Student: The target is RsmD, a bacterial methyltransferase that modifies 16S ribosomal RNA.

Its sequence is: MRIIAGELRGRRLHRLEGKQTRPTSDRLRETIFNILSFRTRQAVVLDLFAGTGAMAIEALSRGAESAVLVDDSAQAISLIIQNIRAFSLEKKTRVQKWDIAQNLNFLRHDRPLFNLVFMDPPYNRNMIGPTLHHLLQSASLAAQACIVVEHSVLEPICFDHPEFELYDQRTYGKTKVSFLSFNPSWPLGHDQA

The starting minibinder, of 63 residues, is: MKEKFKELWKELKEDEEWAIYLDELKEPETAEEAYDAVSDDPNNVAQWIDYMDFLVEEKKKLQ

The two are predicted to dock like this:
């Protein structure tokens, strides 16, 4: 697993031997960032279920301003810390071991607000809706924030939060990537009908 | 538990290399103030204890 573009291009990430080897991880990451294009420039990133930190670190390599990396797994947090130190990213990152399924309350005073969010929850655990709910409750999102959700084709993107709008979705084998926008004051009254 | 929280916080706060992972809890000057910053929600106290305990153990492994 390697950083694909930007200032850290070609640098390797520490990773546990993958029993979850998703052969498209580097290719999928490249595709996602090509779709995001300019959104990574000076982005304030939140990486939920961060794993190795690959998504946040790629964004930082491509010019993101900062990243908060969150995972519940001790193994993931250990890898994230190792990778952050290897790349000297300590001043641009915050790392949080946190059970996202419970809440995201530690984000409630975050500044500046997040405008780019990655979510790669464990597949088929019905975590997307509850995580979006916790994200809303944290009041930590900038208007027009982009939320990138990686999920199984078996788990359709479905949420009951009018503040989020699904505006793009791509399929790569057994994986879907859904792109949501956050519109706190927009959604229900601005339809052009 | 309040005393466990304070002990873990003090150990991490005193090490500048690891204090960065305290995030918002880095700003308080005392363990009591740090605890008070999160004590309104017992779940958040428990989650911080879990994280700080992990950080202390990780610090030991990397030394």
């Amino acid at each position: 697993m390697r950083i694909i573009a930007g200032e850290l291009r070609g640098r390797r990430l520490h990773r546990l031997e993958g029993k979850q080897t998703r052969p498209t991880s580097d290719r999928l990451r490249e595709t996602i960032f090509n779709i995001l294009s300019f959104r990574t420039r000076q982005a304030v990133v939140l990486d939920l279920f961060a794993g190795t930190g690959a998504m946040a670190i790629e964004a930082l390599s491509r010019g993101a301003e900062s990243a908060v990396l969150v995972d519940d797994s001790a193994q993931a947090i250990s890898l994230i810390i190792q990778n952050i130190r290897a790349f000297s990213l300590e001043k641009k990152t915050r790392v949080q071991k946190w059970d996202i399924a419970q809440n995201l309350n530690f984000l409630r005073h975050d500044r500046p607000l997040f405008n780019l969010v990655f979510m790669d929850p464990p597949y088929n655990r019905n975590m997307i809706g509850p995580t979006l709910h916790h994200l809303l409750q944290s009041a930590s999102l900038a208007a027009q924030a982009c939320i990138v959700v990686e999920h199984s084709v078996l788990e359709p993107i479905c949420f009951d939060h009018p503040e989020f709008e699904l505006y793009d979705q791509r399929t790569y084998g057994k994986t879907k990537v859904s792109f949501l926008s956050f519109n706190p004051s927009w959604p229900l009254g601005h339809d052009q009908a | 538990m309040k005393e466990k929280f304070k002990e873990l916080w003090k150990e991490l706060k005193e090490d500048e290399e690891w204090a960065i992972y305290l995030d918002e809890l880095k700003e308080p000057e005392t363990a009591e103030e740090a605890y008070d910053a999160v004590s309104d929600d017992p779940n958040n106290v428990a989650q911080w204890i879990d994280y700080m305990d992990f950080l202390v153990e990780e610090k030991k492994k990397l030394q």

Where does it sit?

Tutor: Against the target's strand from Arg94 to Lys97, the following loop with Trp98, and a helical face bearing Ile81 and Arg85. Structures and outcomes alike are computed rather than measured, with each effect drawn from comparing predicted interfaces.

Student: What does W48Y, in the binder's fourth helix, do?

Tutor: Its predicted effect is neutral, so the start remains the incumbent, our best design so far. Tyrosine still rests against the target's Trp98 but no longer meets Gln96, and binder Asn43 loses its hydrogen bond to target Asn103. A smaller aromatic ring seems adequate.

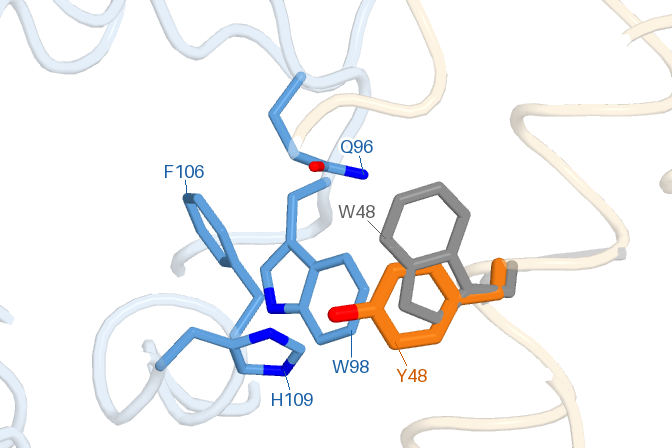
W48Y is shown near target Gln96 and Trp98, with the old side chain gray, the new one orange and target residues blue. Each close-up shows one of several predicted models, with close polar atoms joined by dashes; a bond that most other predictions lack is treated as absent in the text.

Student: What about E17I/Y51I, in a loop and the fourth helix respectively?

Tutor: That candidate is predicted to diminish binding sharply, and it cannot be placed reliably. In the incumbent, Glu17 forms a salt bridge with target Arg85, while Tyr51 lies along the target's strand and hydrogen-bonds to the Val95 backbone. Isoleucine can make neither polar contact, though this pair cannot apportion the blame.

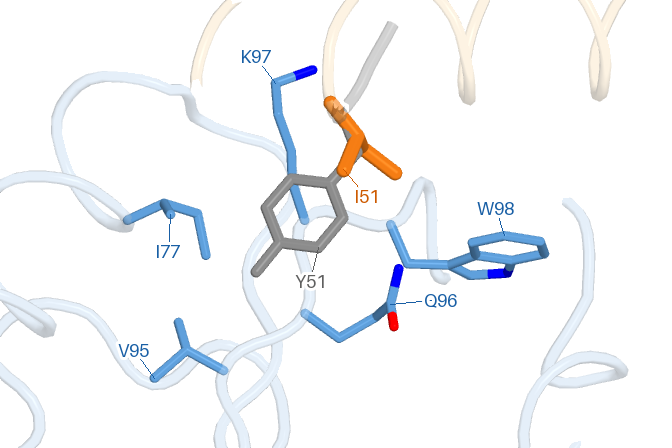
Y51I is shown beside target Val95, Gln96 and Lys97.

Student: And E17D alone?

Tutor: It is computed to be strongly unfavorable, with no dependable binding geometry. Aspartate keeps the charge but is one carbon shorter, suggesting that reach toward target Arg85 matters too.

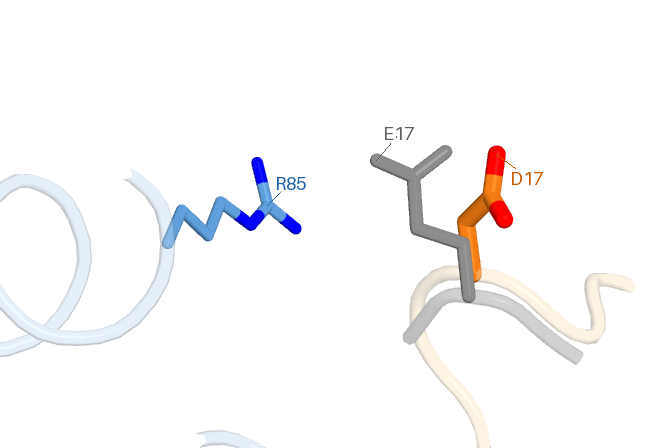
E17D is shown with target Arg85.

Student: How does E58I, late in the fourth helix, fare?

Tutor: It is expected to reduce affinity. Glutamate hydrogen-bonds to target Ser78, whereas isoleucine only grazes target Ile81. The binder apparently gives up a polar contact for little packing in return.

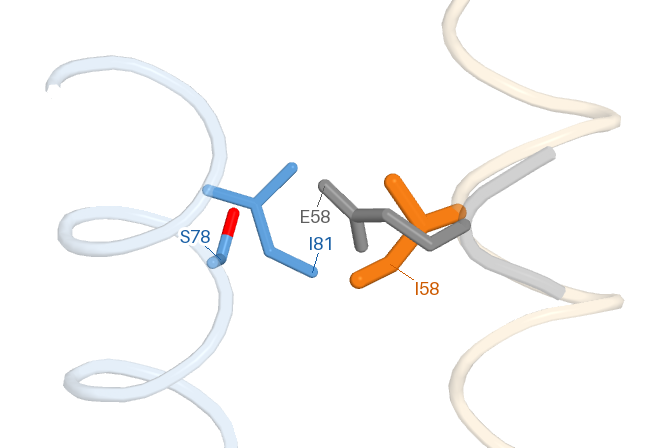
E58I appears beside target Ser78 and Ile81.

Student: And Q47M, earlier in that helix?

Tutor: The predicted effect is strongly negative, and the binder's placement becomes uncertain. Gln47 lies against the target's Trp98 and Asp99 and hydrogen-bonds to the Asp99 backbone. Methionine is similar in size but lacks the amide, which may explain the loss.

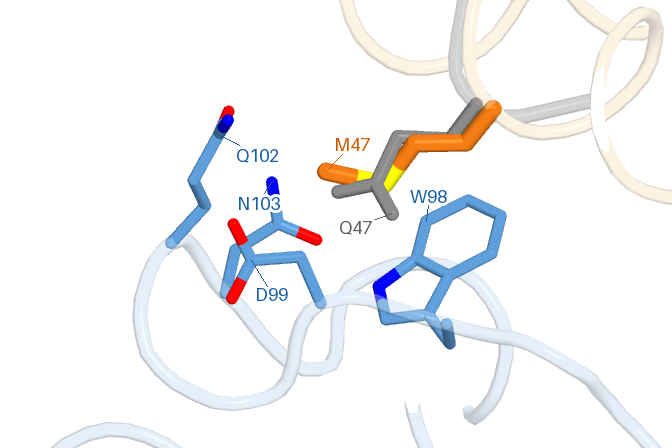
Q47M is shown near target Trp98 and Asp99.

Student: What happens with Q47N?

Tutor: This too is expected to reduce affinity greatly, leaving no trustworthy arrangement. Asparagine has the amide, but on a shorter chain that probably cannot reach the target's backbone.

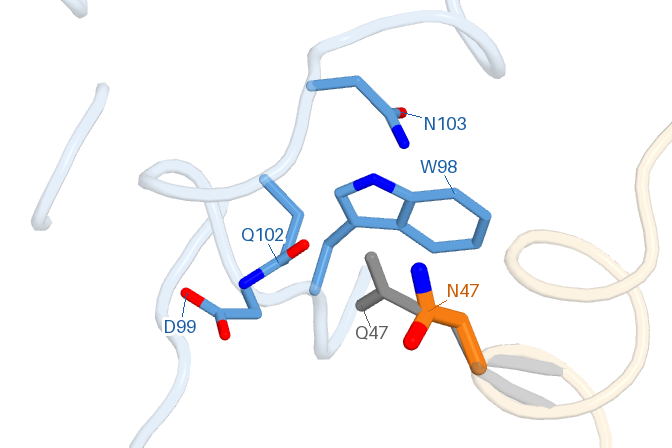
Q47N is laid onto the earlier design's pose, near target Trp98 and Asp99.

Student: How about F54V, also in the fourth helix?

Tutor: It is predicted to boost binding, and this candidate becomes the incumbent. Valine keeps the contacts with target Ala74, Ile77 and Lys97 while giving up Ser78. Elsewhere, the binder's Trp18, Asp50 and Leu62 gain packing against the target's Ile81, Lys97 and Arg85, respectively. Removing the bulky ring may let the surfaces settle together.

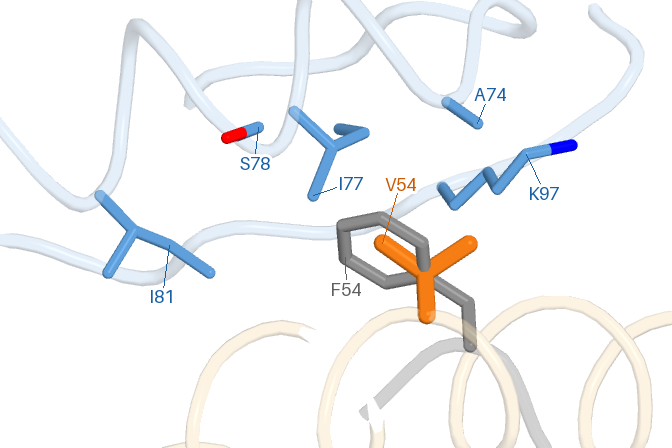
F54V appears among target Ala74, Ile77, Ser78 and Lys97.

Student: With Val54 in place, what does Q47R do?

Tutor: It is computed to be highly unfavorable, and the complex is too uncertain to interpret. Arginine can donate hydrogen bonds, but it is longer and charged. Together with methionine and asparagine, it suggests that the target loop at Asp99 suits both glutamine's length and its amide.

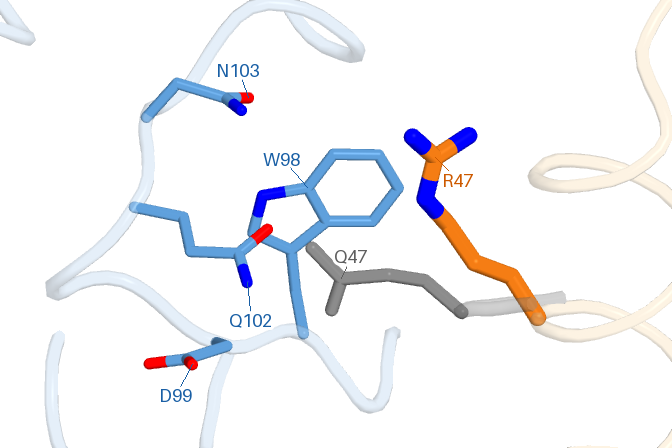
Q47R is shown with target Trp98, Asp99, Gln102 and Asn103.

Student: And E58D?

Tutor: The predicted effect is negative and large, with no reliable placement. The incumbent's Glu58 hydrogen-bonds to target Ser78 and also leans on Ser78 and Ile81. Aspartate offers less reach and suits helices less well, and either could contribute.

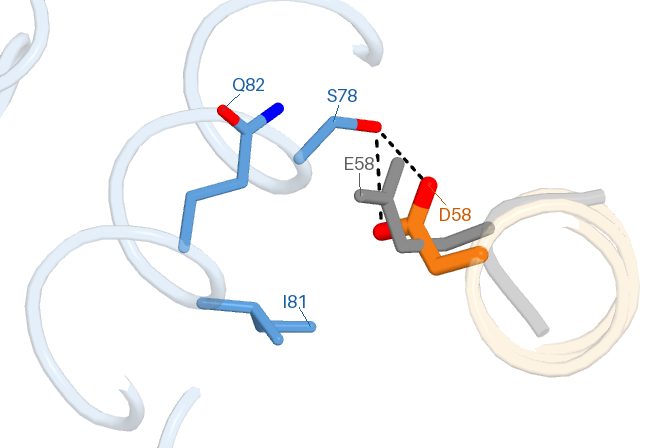
E58D is shown near target Ser78, Ile81 and Gln82.

Student: What comes of E24Y, in the loop after the binder's second helix?

Tutor: It is expected to enhance affinity, and it joins Val54 in the incumbent. Glu24 forms salt bridges with target Arg94 and Arg111, whereas tyrosine lies against target Phe106 and His109. Ring packing may be worth more here than charge pairs that compete with water.

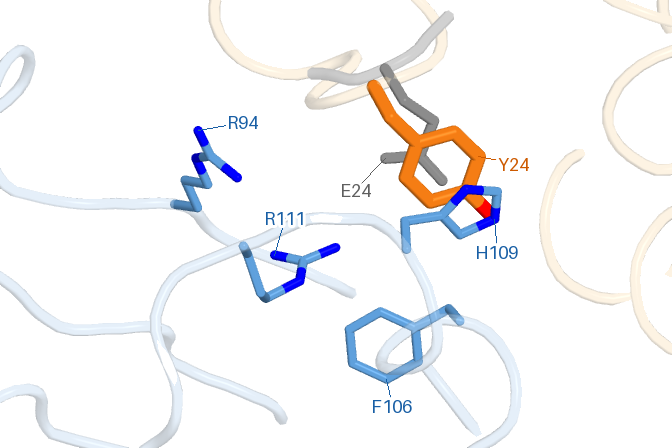
E24Y appears with target Arg94, Phe106, His109 and Arg111.

Student: How does N44H, near the start of the fourth helix, compare?

Tutor: Predicted binding is essentially unchanged, so the incumbent stays. Histidine keeps asparagine's contact with target Trp98 and also reaches target Asn105, but an added contact need not bring a gain.

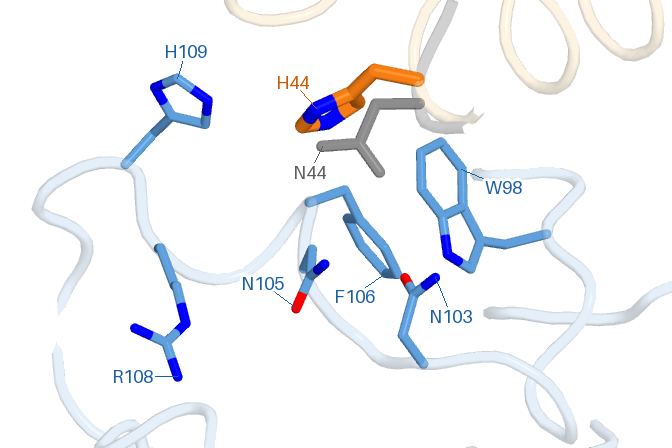
N44H is shown beside target Trp98 and Asn105.

Student: What about D23Y/E58M, pairing a loop edit with a helix edit?

Tutor: Together they are predicted to diminish binding. Tyr23 still touches target Arg94 and gains packing and a backbone hydrogen bond at Val95, but Asp23's salt bridges to target Arg94 and Arg111 disappear. Met58 keeps the packing on target Ser78 and Ile81 without the hydrogen bond. Binder Tyr21 and Leu62 also lose touch with target Val95 and Arg85, respectively. The lost charge pairs may matter, but neither edit is isolated.

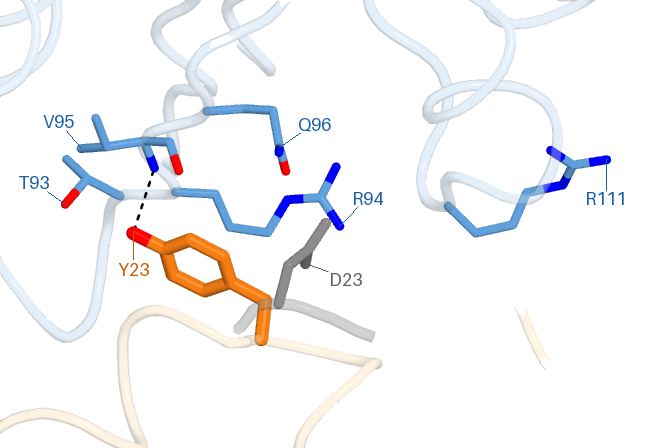
D23Y is shown near target Arg94, Val95 and Arg111.

Student: And N44D/E58L?

Tutor: This candidate is computed to be favorable, and both edits enter the incumbent. Asp44 stays against target Trp98, adds packing on Asn105, and hydrogen-bonds to Asn103 and Asn105, as suits a carboxylate among amides. Leu58 retains contact with target Ser78 and Ile81 but loses the hydrogen bond. Binder Tyr24 and Tyr51 shed packing on target His109 and Val95, and binder Asn43 loses a hydrogen bond to target Gln102. The new bonds may outweigh these losses, though the credit belongs to the pair.

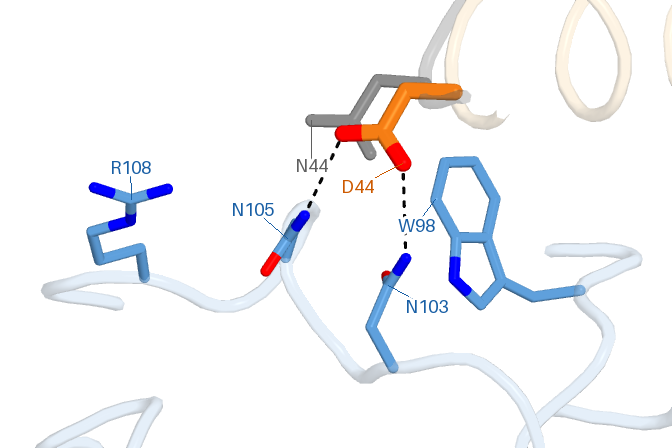
N44D appears with target Trp98, Asn103 and Asn105.

Student: What does D44F/L58Y do at those same positions?

Tutor: It is expected to reduce affinity severely, and no credible arrangement emerges. Phenylalanine cannot reproduce Asp44's hydrogen bonds, and tyrosine may crowd target Ser78 and Ile81. Either or both could be responsible.

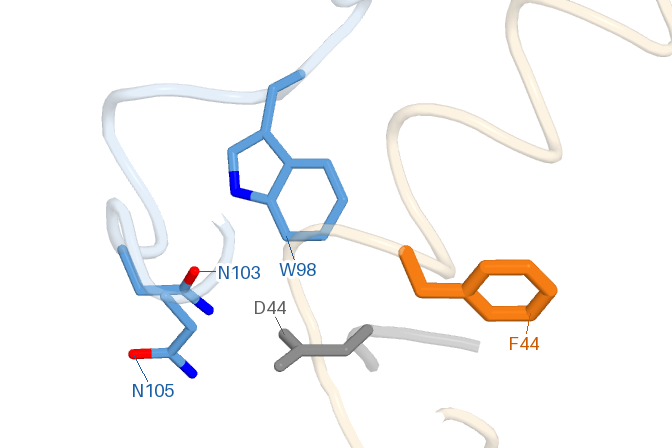
D44F is laid onto the earlier design's pose, beside target Trp98, Asn103 and Asn105.

Student: And D41N, in the loop before the fourth helix?

Tutor: The predicted effect is negligible, and the incumbent stands. Either side chain merely brushes target Asn105, so the charge seems unimportant. Binder Asn43 regains its hydrogen bond to target Gln102 without evident benefit.

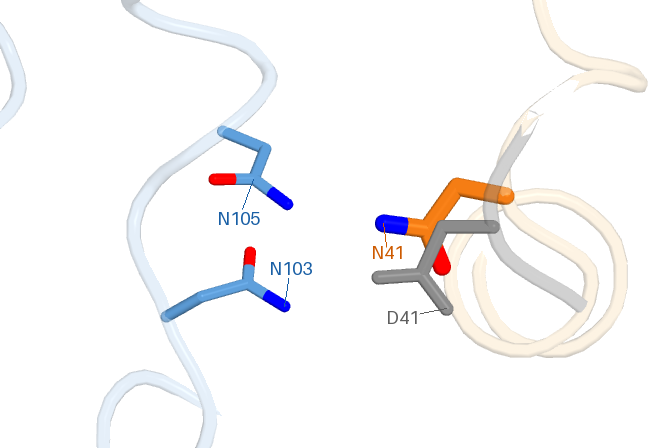
D41N is shown near target Asn103 and Asn105.

Student: Which candidate is best overall?

Tutor: The one carrying E24Y/N44D/F54V/E58L. Together these edits are predicted to boost binding greatly over the start, and the interface is modelled with confidence.

Its sequence is: MKEKFKELWKELKEDEEWAIYLDYLKEPETAEEAYDAVSDDPNDVAQWIDYMDVLVELKKKLQ

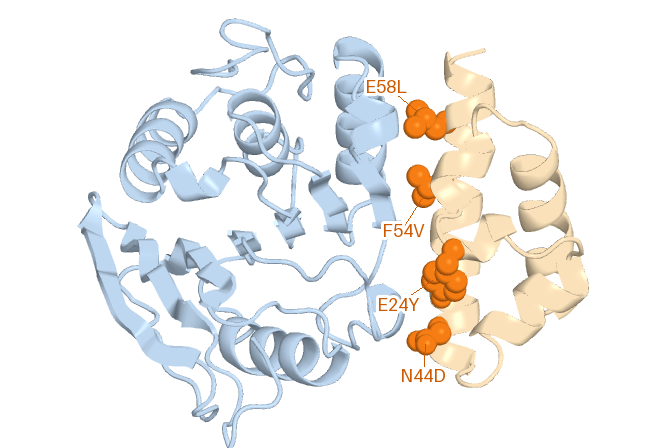
The whole final complex is shown with the target pale blue, the binder pale orange and side chains that differ from the start as orange spheres.

Student: So what does this target want from a binder?

Tutor: The predictions favor a helix along the target's strand and loop, with Gln47 and Tyr51 bonding to the target backbone, an aromatic residue at 48 against target Trp98, and Asp50 paired with target Lys97. Around these, they favor Glu17 and Asp23 facing target Arg85 and Arg94, Trp18 and Tyr21 covering target Ile81, and Tyr24 on target Phe106. Compact valine is preferred to phenylalanine at binder position 54, and hydrogen-bonding Asp44 is favored in combination with nonpolar Leu58.

On the binder, they disfavor shortening glutamate at 17 or 58, replacing Gln47, placing isoleucine at 58, and putting aromatic rings at 44 and 58 together. Side-chain length and shape appear to count as much as chemical class.